Nanobody variants against Leptospira PilT

The target was a Leptospira protein annotated as twitching motility protein PilT, and the sequence used may represent a single domain of it.

Target sequence: MKVLVDTSVWIDHLRTPDLELIELLKQGLVLQHPFVIGELSLGRIQNKSDFLNNLRQLPESKIATHKEVFQFAEIRSLASSGIGWIDAHLLASCVISRSSLFTKDKSLRRTAESLSLHVQTKS

Starting nanobody: ELQLVESGGGLVQAGGSLTVSCAASGFTFSINSMGWSRQAPGKERELVAAIAPFNVIDYADTVKGRFTISRDNAKNTLYLQMNSLKPEDTAMYYCAAARTLGRLLDLSAYGYWGQGTQVTVSG

Here is the predicted structure of the unmutated complex.
Amino acid sequence: MKVLVDTSVWIDHLRTPDLELIELLKQGLVLQHPFVIGELSLGRIQNKSDFLNNLRQLPESKIATHKEVFQFAEIRSLASSGIGWIDAHLLASCVISRSSLFTKDKSLRRTAESLSLHVQTKS
Amino acid sequence: ELQLVESGGGLVQAGGSLTVSCAASGFTFSINSMGWSRQAPGKERELVAAIAPFNVIDYADTVKGRFTISRDNAKNTLYLQMNSLKPEDTAMYYCAAARTLGRLLDLSAYGYWGQGTQVTVSG
């Protein structure tokens, strides 16, 4: 199953290599999302141009429209989940792409788990 | 057109060390992963080491701890440092490249190959 990786995981990986992310990359399972790339482009990253270019070479997740994300957030009652708008976009992209989400953000992880979308690293 | 040229092969005594290099030229900006394969007489080609962006490196079990892959993106050069060489390491060593990140130690993920450099370990 393909795995969409959020901003939090990429940032942590740049500080200390993440073994779970490395294993997913070795297996060719990682998807990128333009909004994650956008968030990373606004940060302080060593060799940022090369890093962003490498992200763009990963397969792209399907992207939900704003209307689709708005409806998704209402249907799944995301307003009280403590997640942001970009997070809702990532979750909707996982549904459309039939992928899991890999995140280290606690609120987003709980929300992904409640939707059965969080990555299963054990199998 | 992407071209890969290996060098640095030769004859070395068992227990010795050798570094092989691979110079990439042409459309190198779109390379994602690179690797080293080897083919001994009468044997099938096998990937022994591969490197991809995001600190992704993997080795075949037969060379772990003895071989080190590295890549100099500024020089478009891939290296394989081989230590503690054994007669069983005798093979033609081929540089490989892929434009997308597939399964890292899967020969079918690599679409570009060099002509090879011979490594002979006497012993």

The site on the target was mostly helical. It combined a hydrophobic patch of W10, L25, F51, L55 and L58 with polar residues including H13, K26, Q27 and N54, and with adjoining loops. Numbering is sequential along each chain and follows no antibody scheme. All structures and effects on binding described here were computed, and none was measured in a laboratory.

In the starting nanobody, F54 of CDR2 lay across the hydrophobic patch, with P53 against target N54. Binder V56 touched target I22, L25 and K26, and binder D58 formed a salt bridge with that lysine. From CDR3, L101 met target L25 and L58, R103 rested on target Q27, and L104 lay against target K26, to which it was also joined by a backbone hydrogen bond. This design was the first running best, and each mutant was built on the running best of the time and compared with it.

The first mutant, V56I, had weaker predicted binding. Isoleucine reached the same target residues as valine, I22, L25 and K26, but in CDR3, R103 left target Q27 and L104 lost both its packing and its hydrogen bond with target K26. The extra carbon may have shifted the way the nanobody sat on this helix.

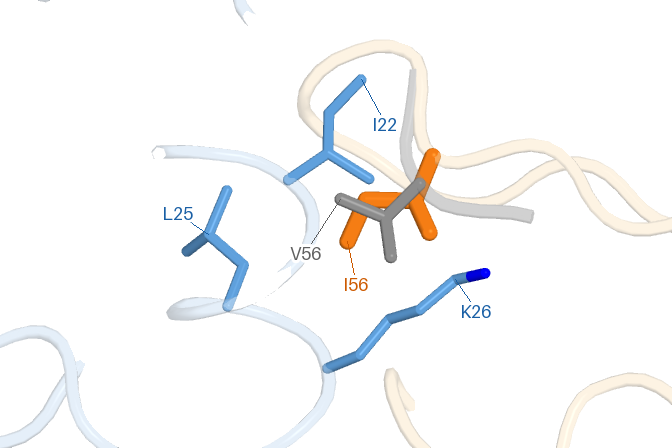
V56I beside target I22, L25 and K26, with the old side chain in gray, the new one in orange and target residues in blue. These views use one predicted model apiece and draw its polar contacts as dashes; the description keeps to bonds found in a majority of the models.

L104W also weakened predicted binding. The tryptophan still lay against target K26, but the bond between the two backbones was gone, as were the contacts of binder L101 with target L25 and binder R103 with target Q27. The bulky indole probably kept CDR3 from settling close to the end of the helix.

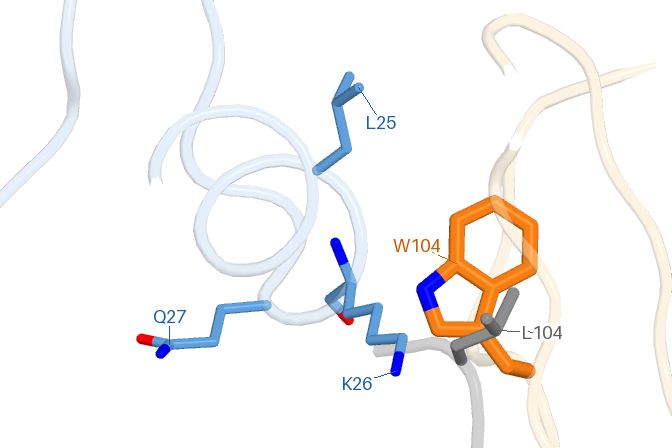
L104W with target L25, K26 and Q27.

With G102S/L104E, predicted binding was weaker. Binder G102 had grazed target L25, K26 and G28, and binder L104 had held target K26, whereas neither new residue kept a consistent contact. Binder L101 also slipped off target L25. Losing the flexible glycine or the nonpolar leucine could each have unsettled the loop, and this mutant did not separate the two.

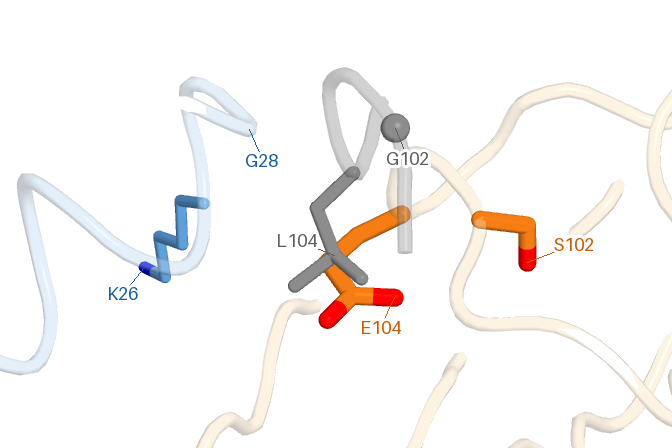
G102S/L104E near target K26 and G28.

F54T made predicted binding much weaker. The phenylalanine had contacted target W10, L25, F51, N54, L55 and L58, while its backbone formed a hydrogen bond with target H13. With threonine, the nanobody could not be placed reliably on the target. A small polar side chain presumably left most of the hydrophobic patch uncovered.

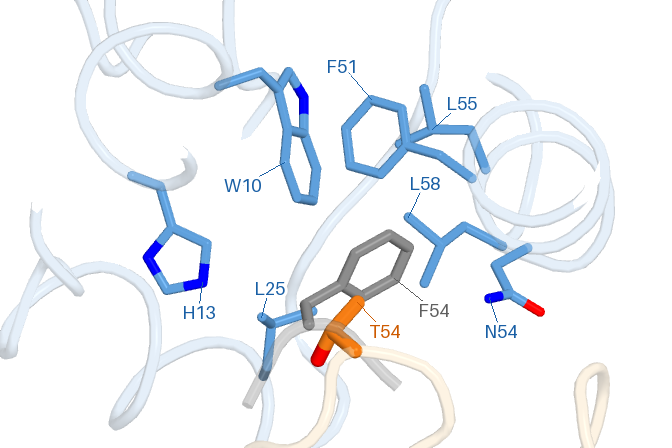
F54T laid onto the earlier design's pose, among target W10, H13, L25, F51, N54, L55 and L58.

Predicted binding was weaker for F29S/V56I. In CDR1, F29 had made no lasting contact, and the serine only brushed target Q57. Binder I56 kept target L25 and K26 but lost I22, and binder L104 again came away from target K26. The resemblance to V56I alone suggested that the isoleucine contributed, although the effect of F29S itself remained unknown.

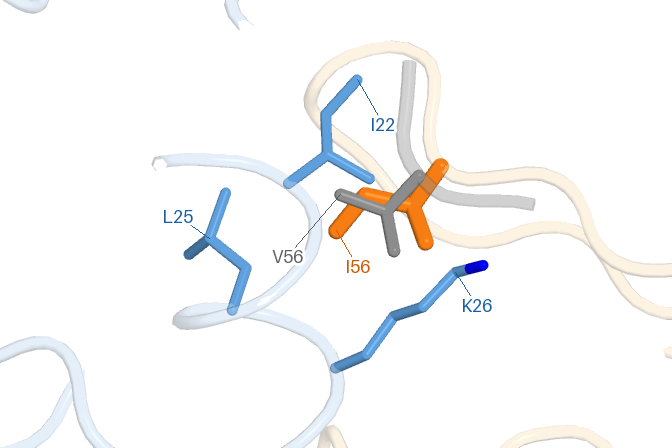
The V56I replacement of F29S/V56I, with target I22, L25 and K26.

The CDR3 replacement R103S gave weaker predicted binding. Arginine had lain against target Q27, while serine made only a glancing contact with target K26. The short side chain seemingly offered too little surface to cover the glutamine.

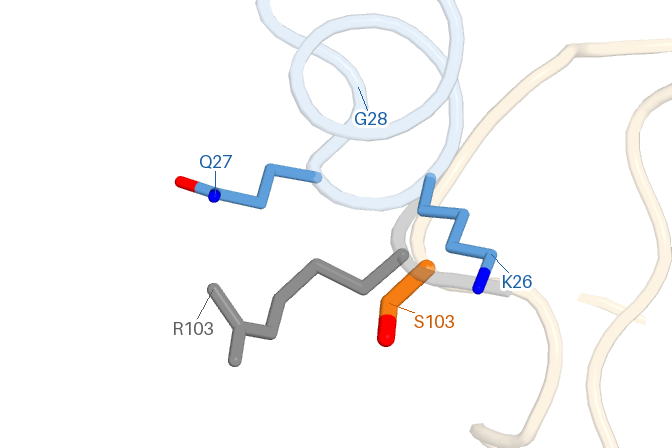
R103S alongside target K26, Q27 and G28.

For D58R, predicted binding was far weaker. The binder's aspartate had packed against target K26 and paired with its positive charge, and the mutant yielded no dependable bound arrangement. Exchanging a salt bridge for two neighboring positive charges was the likely cause, perhaps compounded by the length of arginine.

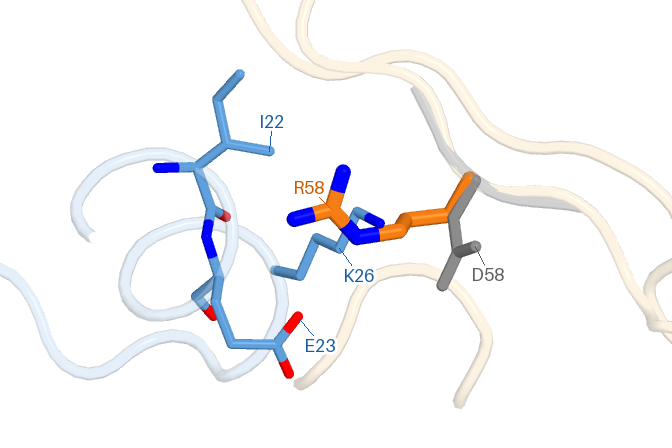
D58R superimposed on the earlier design's pose, near target I22, E23 and K26.

D58L, at the same position, left predicted binding weaker. Leucine preserved the packing against target K26 but could not form the salt bridge. Binder L104 also lost its hold on that lysine, and binder L101 lost target L25. The order of aspartate, then neutral leucine, then arginine fitted a preference for negative charge opposite target K26.

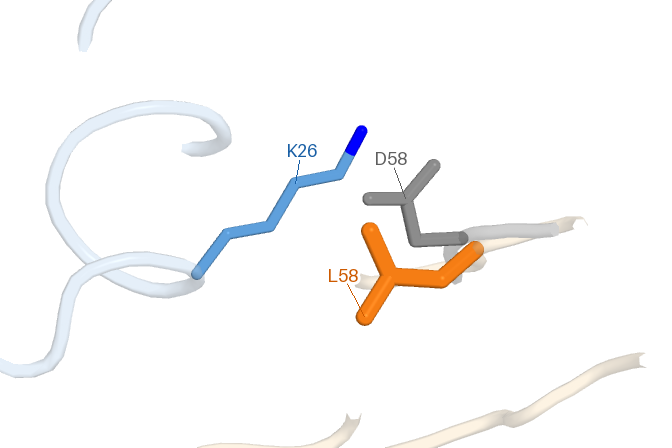
D58L next to target K26.

F54I led to much weaker predicted binding. Isoleucine retained only target W10 and N54 from the ring's partners, the hydrogen bond to target H13 disappeared, and binder L101 no longer met target L25. Hydrophobicity alone was apparently insufficient here, since a compact branched side chain could not span the surface that the flat ring had covered.

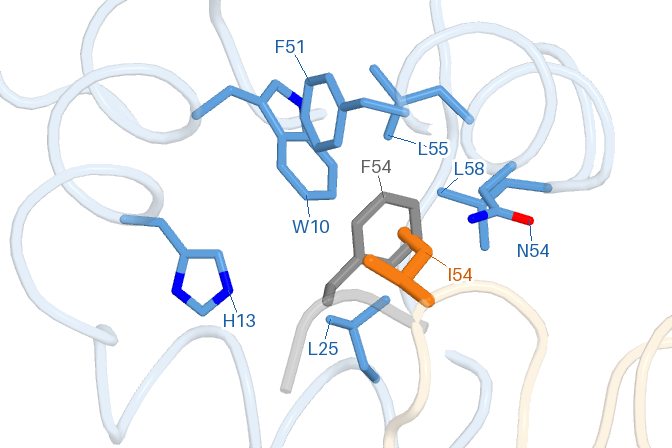
F54I among target W10, H13, L25, F51, N54, L55 and L58.

N55S left predicted binding essentially unchanged and was not carried forward. This CDR2 asparagine had only skimmed target H13, P17 and I22, and serine skimmed I22 alone. Such marginal contacts probably contributed little with either side chain.

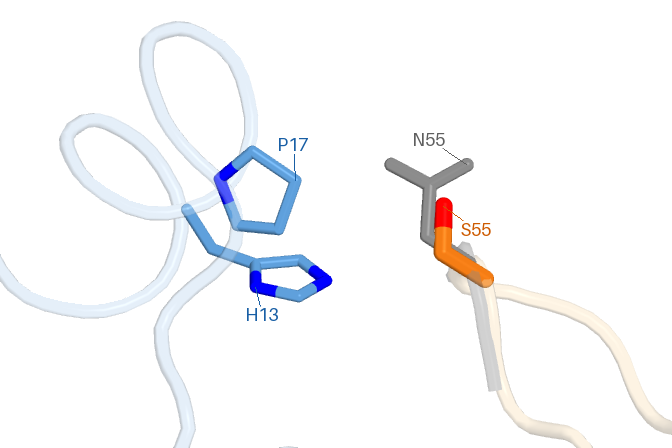
N55S near target H13 and P17.

V56A/G102E had stronger predicted binding and became the running best. Alanine reduced the valine's packing to a light touch on target I22 and L25, while glutamate grazed target L25, K26 and G28 just as glycine had. These contacts did not explain the gain. Less bulk at binder position 56 would fit the earlier isoleucine results, but neither replacement could be credited alone.

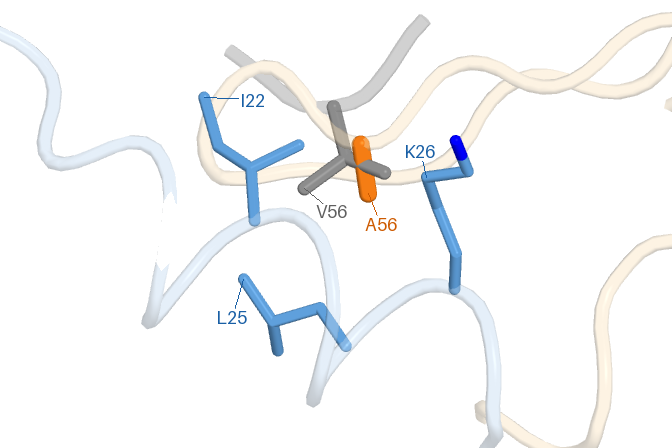
The V56A replacement of V56A/G102E, with target I22, L25 and K26.

On this new background, F54Y made predicted binding far weaker. Phenylalanine had still covered the whole hydrophobic patch, whereas the tyrosine mutant had no trustworthy placement. The two residues differ only by a hydroxyl, which suggested that the patch lacked either room or a hydrogen-bonding partner at the tip of the ring.

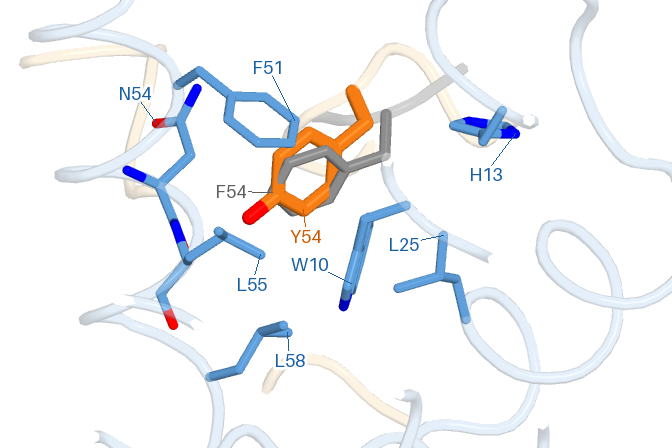
F54Y overlaid on the earlier design's pose, with target W10, H13, L25, F51, N54, L55 and L58.

Predicted binding stayed about level with E102G/R103P, so the running best was retained. Binder position 102 kept the same faint contacts. In the running best, R103 both packed against target Q27 and formed a hydrogen bond with it, and proline preserved only the packing. Set beside R103S, this hinted that covering the glutamine mattered more than carrying a charge, although the two replacements could have offset each other.

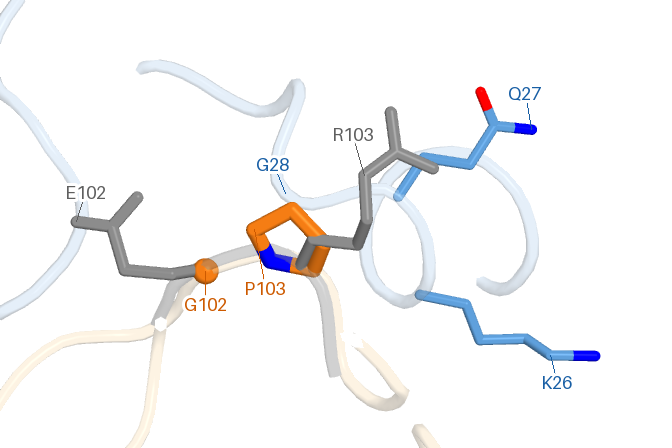
E102G/R103P beside target K26, Q27 and G28.

L101Y strengthened predicted binding and joined V56A/G102E in the running best. In that background the binder's leucine had packed only against target L58, while tyrosine reached both L25 and L58. The larger ring plausibly bridged the two target leucines, extending the coverage of the patch occupied by binder F54.

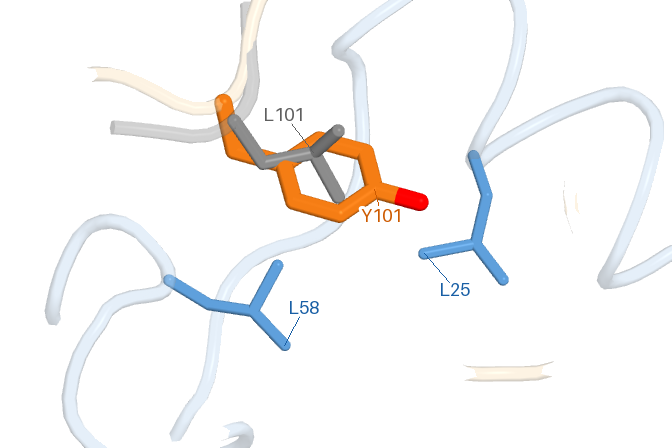
L101Y with target L25 and L58.

E102G, now made alone, gave stronger predicted binding and was carried forward, restoring the starting glycine. Its own light contacts with target L25, K26 and G28 did not change. The difference appeared at neighboring binder Y101, which gained hydrogen bonds to the backbone of target L24, L29 and V30. Glycine has no side chain and permits unusual backbone angles, so it may have let the tyrosine settle against the target loop.

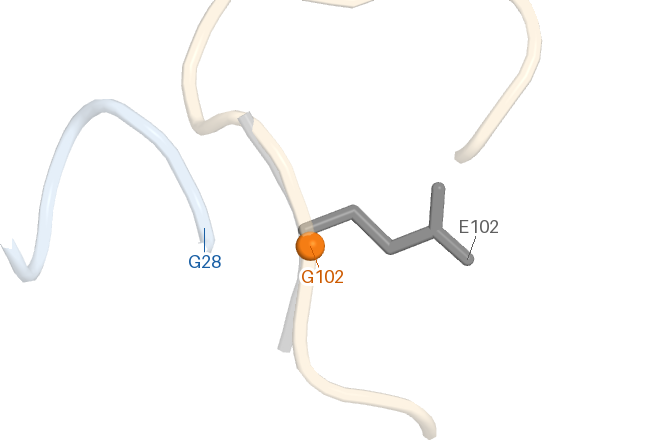
E102G next to target G28.

The mutant F54I/Y101W showed much weaker predicted binding. It altered both the ring on the hydrophobic patch and the tyrosine bonded to the target backbone, and no reliable complex emerged. Because F54I had already been very damaging alone, the result said little about tryptophan at binder position 101, though an indole could hardly reproduce the bonding of the tyrosine hydroxyl.

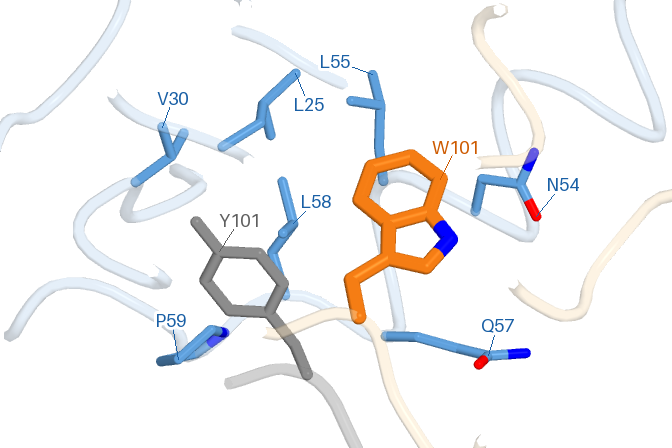
The Y101W replacement of F54I/Y101W, with target L25, V30, N54, L55, Q57, L58 and P59.

With Y101L, predicted binding was weaker. Tyrosine had formed hydrogen bonds with the backbone of target L24, L25, L29 and V30 and had packed against target L25, G28, V30, L58 and P59. Leucine touched only target Q57 and L58. Lacking both ring and hydroxyl, it appeared unable to engage the loop beyond the helix, in agreement with the earlier change in the opposite direction.

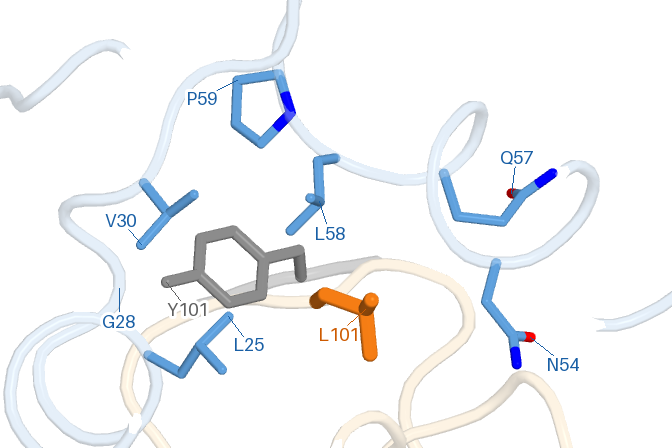
Y101L among target L25, G28, V30, N54, Q57, L58 and P59.

The best design overall was therefore the starting nanobody with V56A/L101Y, and its predicted binding was much stronger than that of the start. Its interface was modelled with confidence. Binder P53, F54, D58, R103 and L104 kept their original partners, Y101 engaged the target backbone and nearby side chains, and N32 of CDR1 formed a hydrogen bond with target Q57.

Final nanobody: ELQLVESGGGLVQAGGSLTVSCAASGFTFSINSMGWSRQAPGKERELVAAIAPFNAIDYADTVKGRFTISRDNAKNTLYLQMNSLKPEDTAMYYCAAARTYGRLLDLSAYGYWGQGTQVTVSG

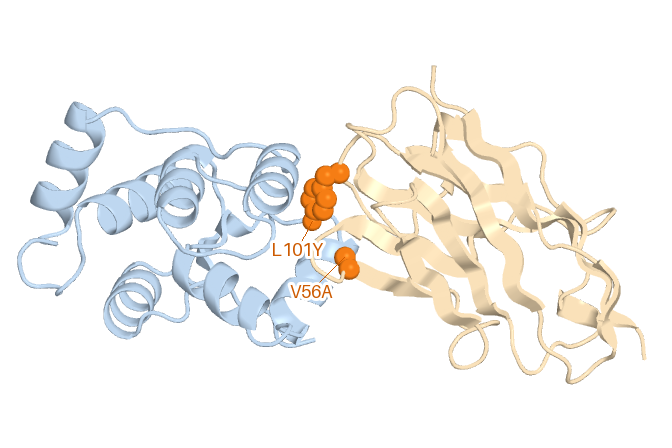
The whole final complex, with the target in pale blue, the binder in pale orange and the side chains that differ from the start as orange spheres.

Taken together, the predictions favored a binder with two different aromatic anchors. Binder position 54 needed phenylalanine on the patch around target W10, L25 and F51, where threonine, isoleucine and even tyrosine were very costly. Binder position 101 did best with tyrosine, which could both cover nonpolar side chains and bond to the target backbone, and it fared better with glycine than with glutamate beside it at 102.

Around target K26 and Q27, the predictions favored aspartate at binder position 58 for the salt bridge, leucine at 104 with its backbone hydrogen bond intact, and a residue at 103 able to pack against the glutamine. A small side chain seemed preferable at binder position 56, although the benefit of alanine was never isolated, and position 55 accepted either asparagine or serine. The changes to avoid were replacing binder F54, removing or reversing the charge at 58, shortening 103 to serine, and adding bulk at 56 or 104.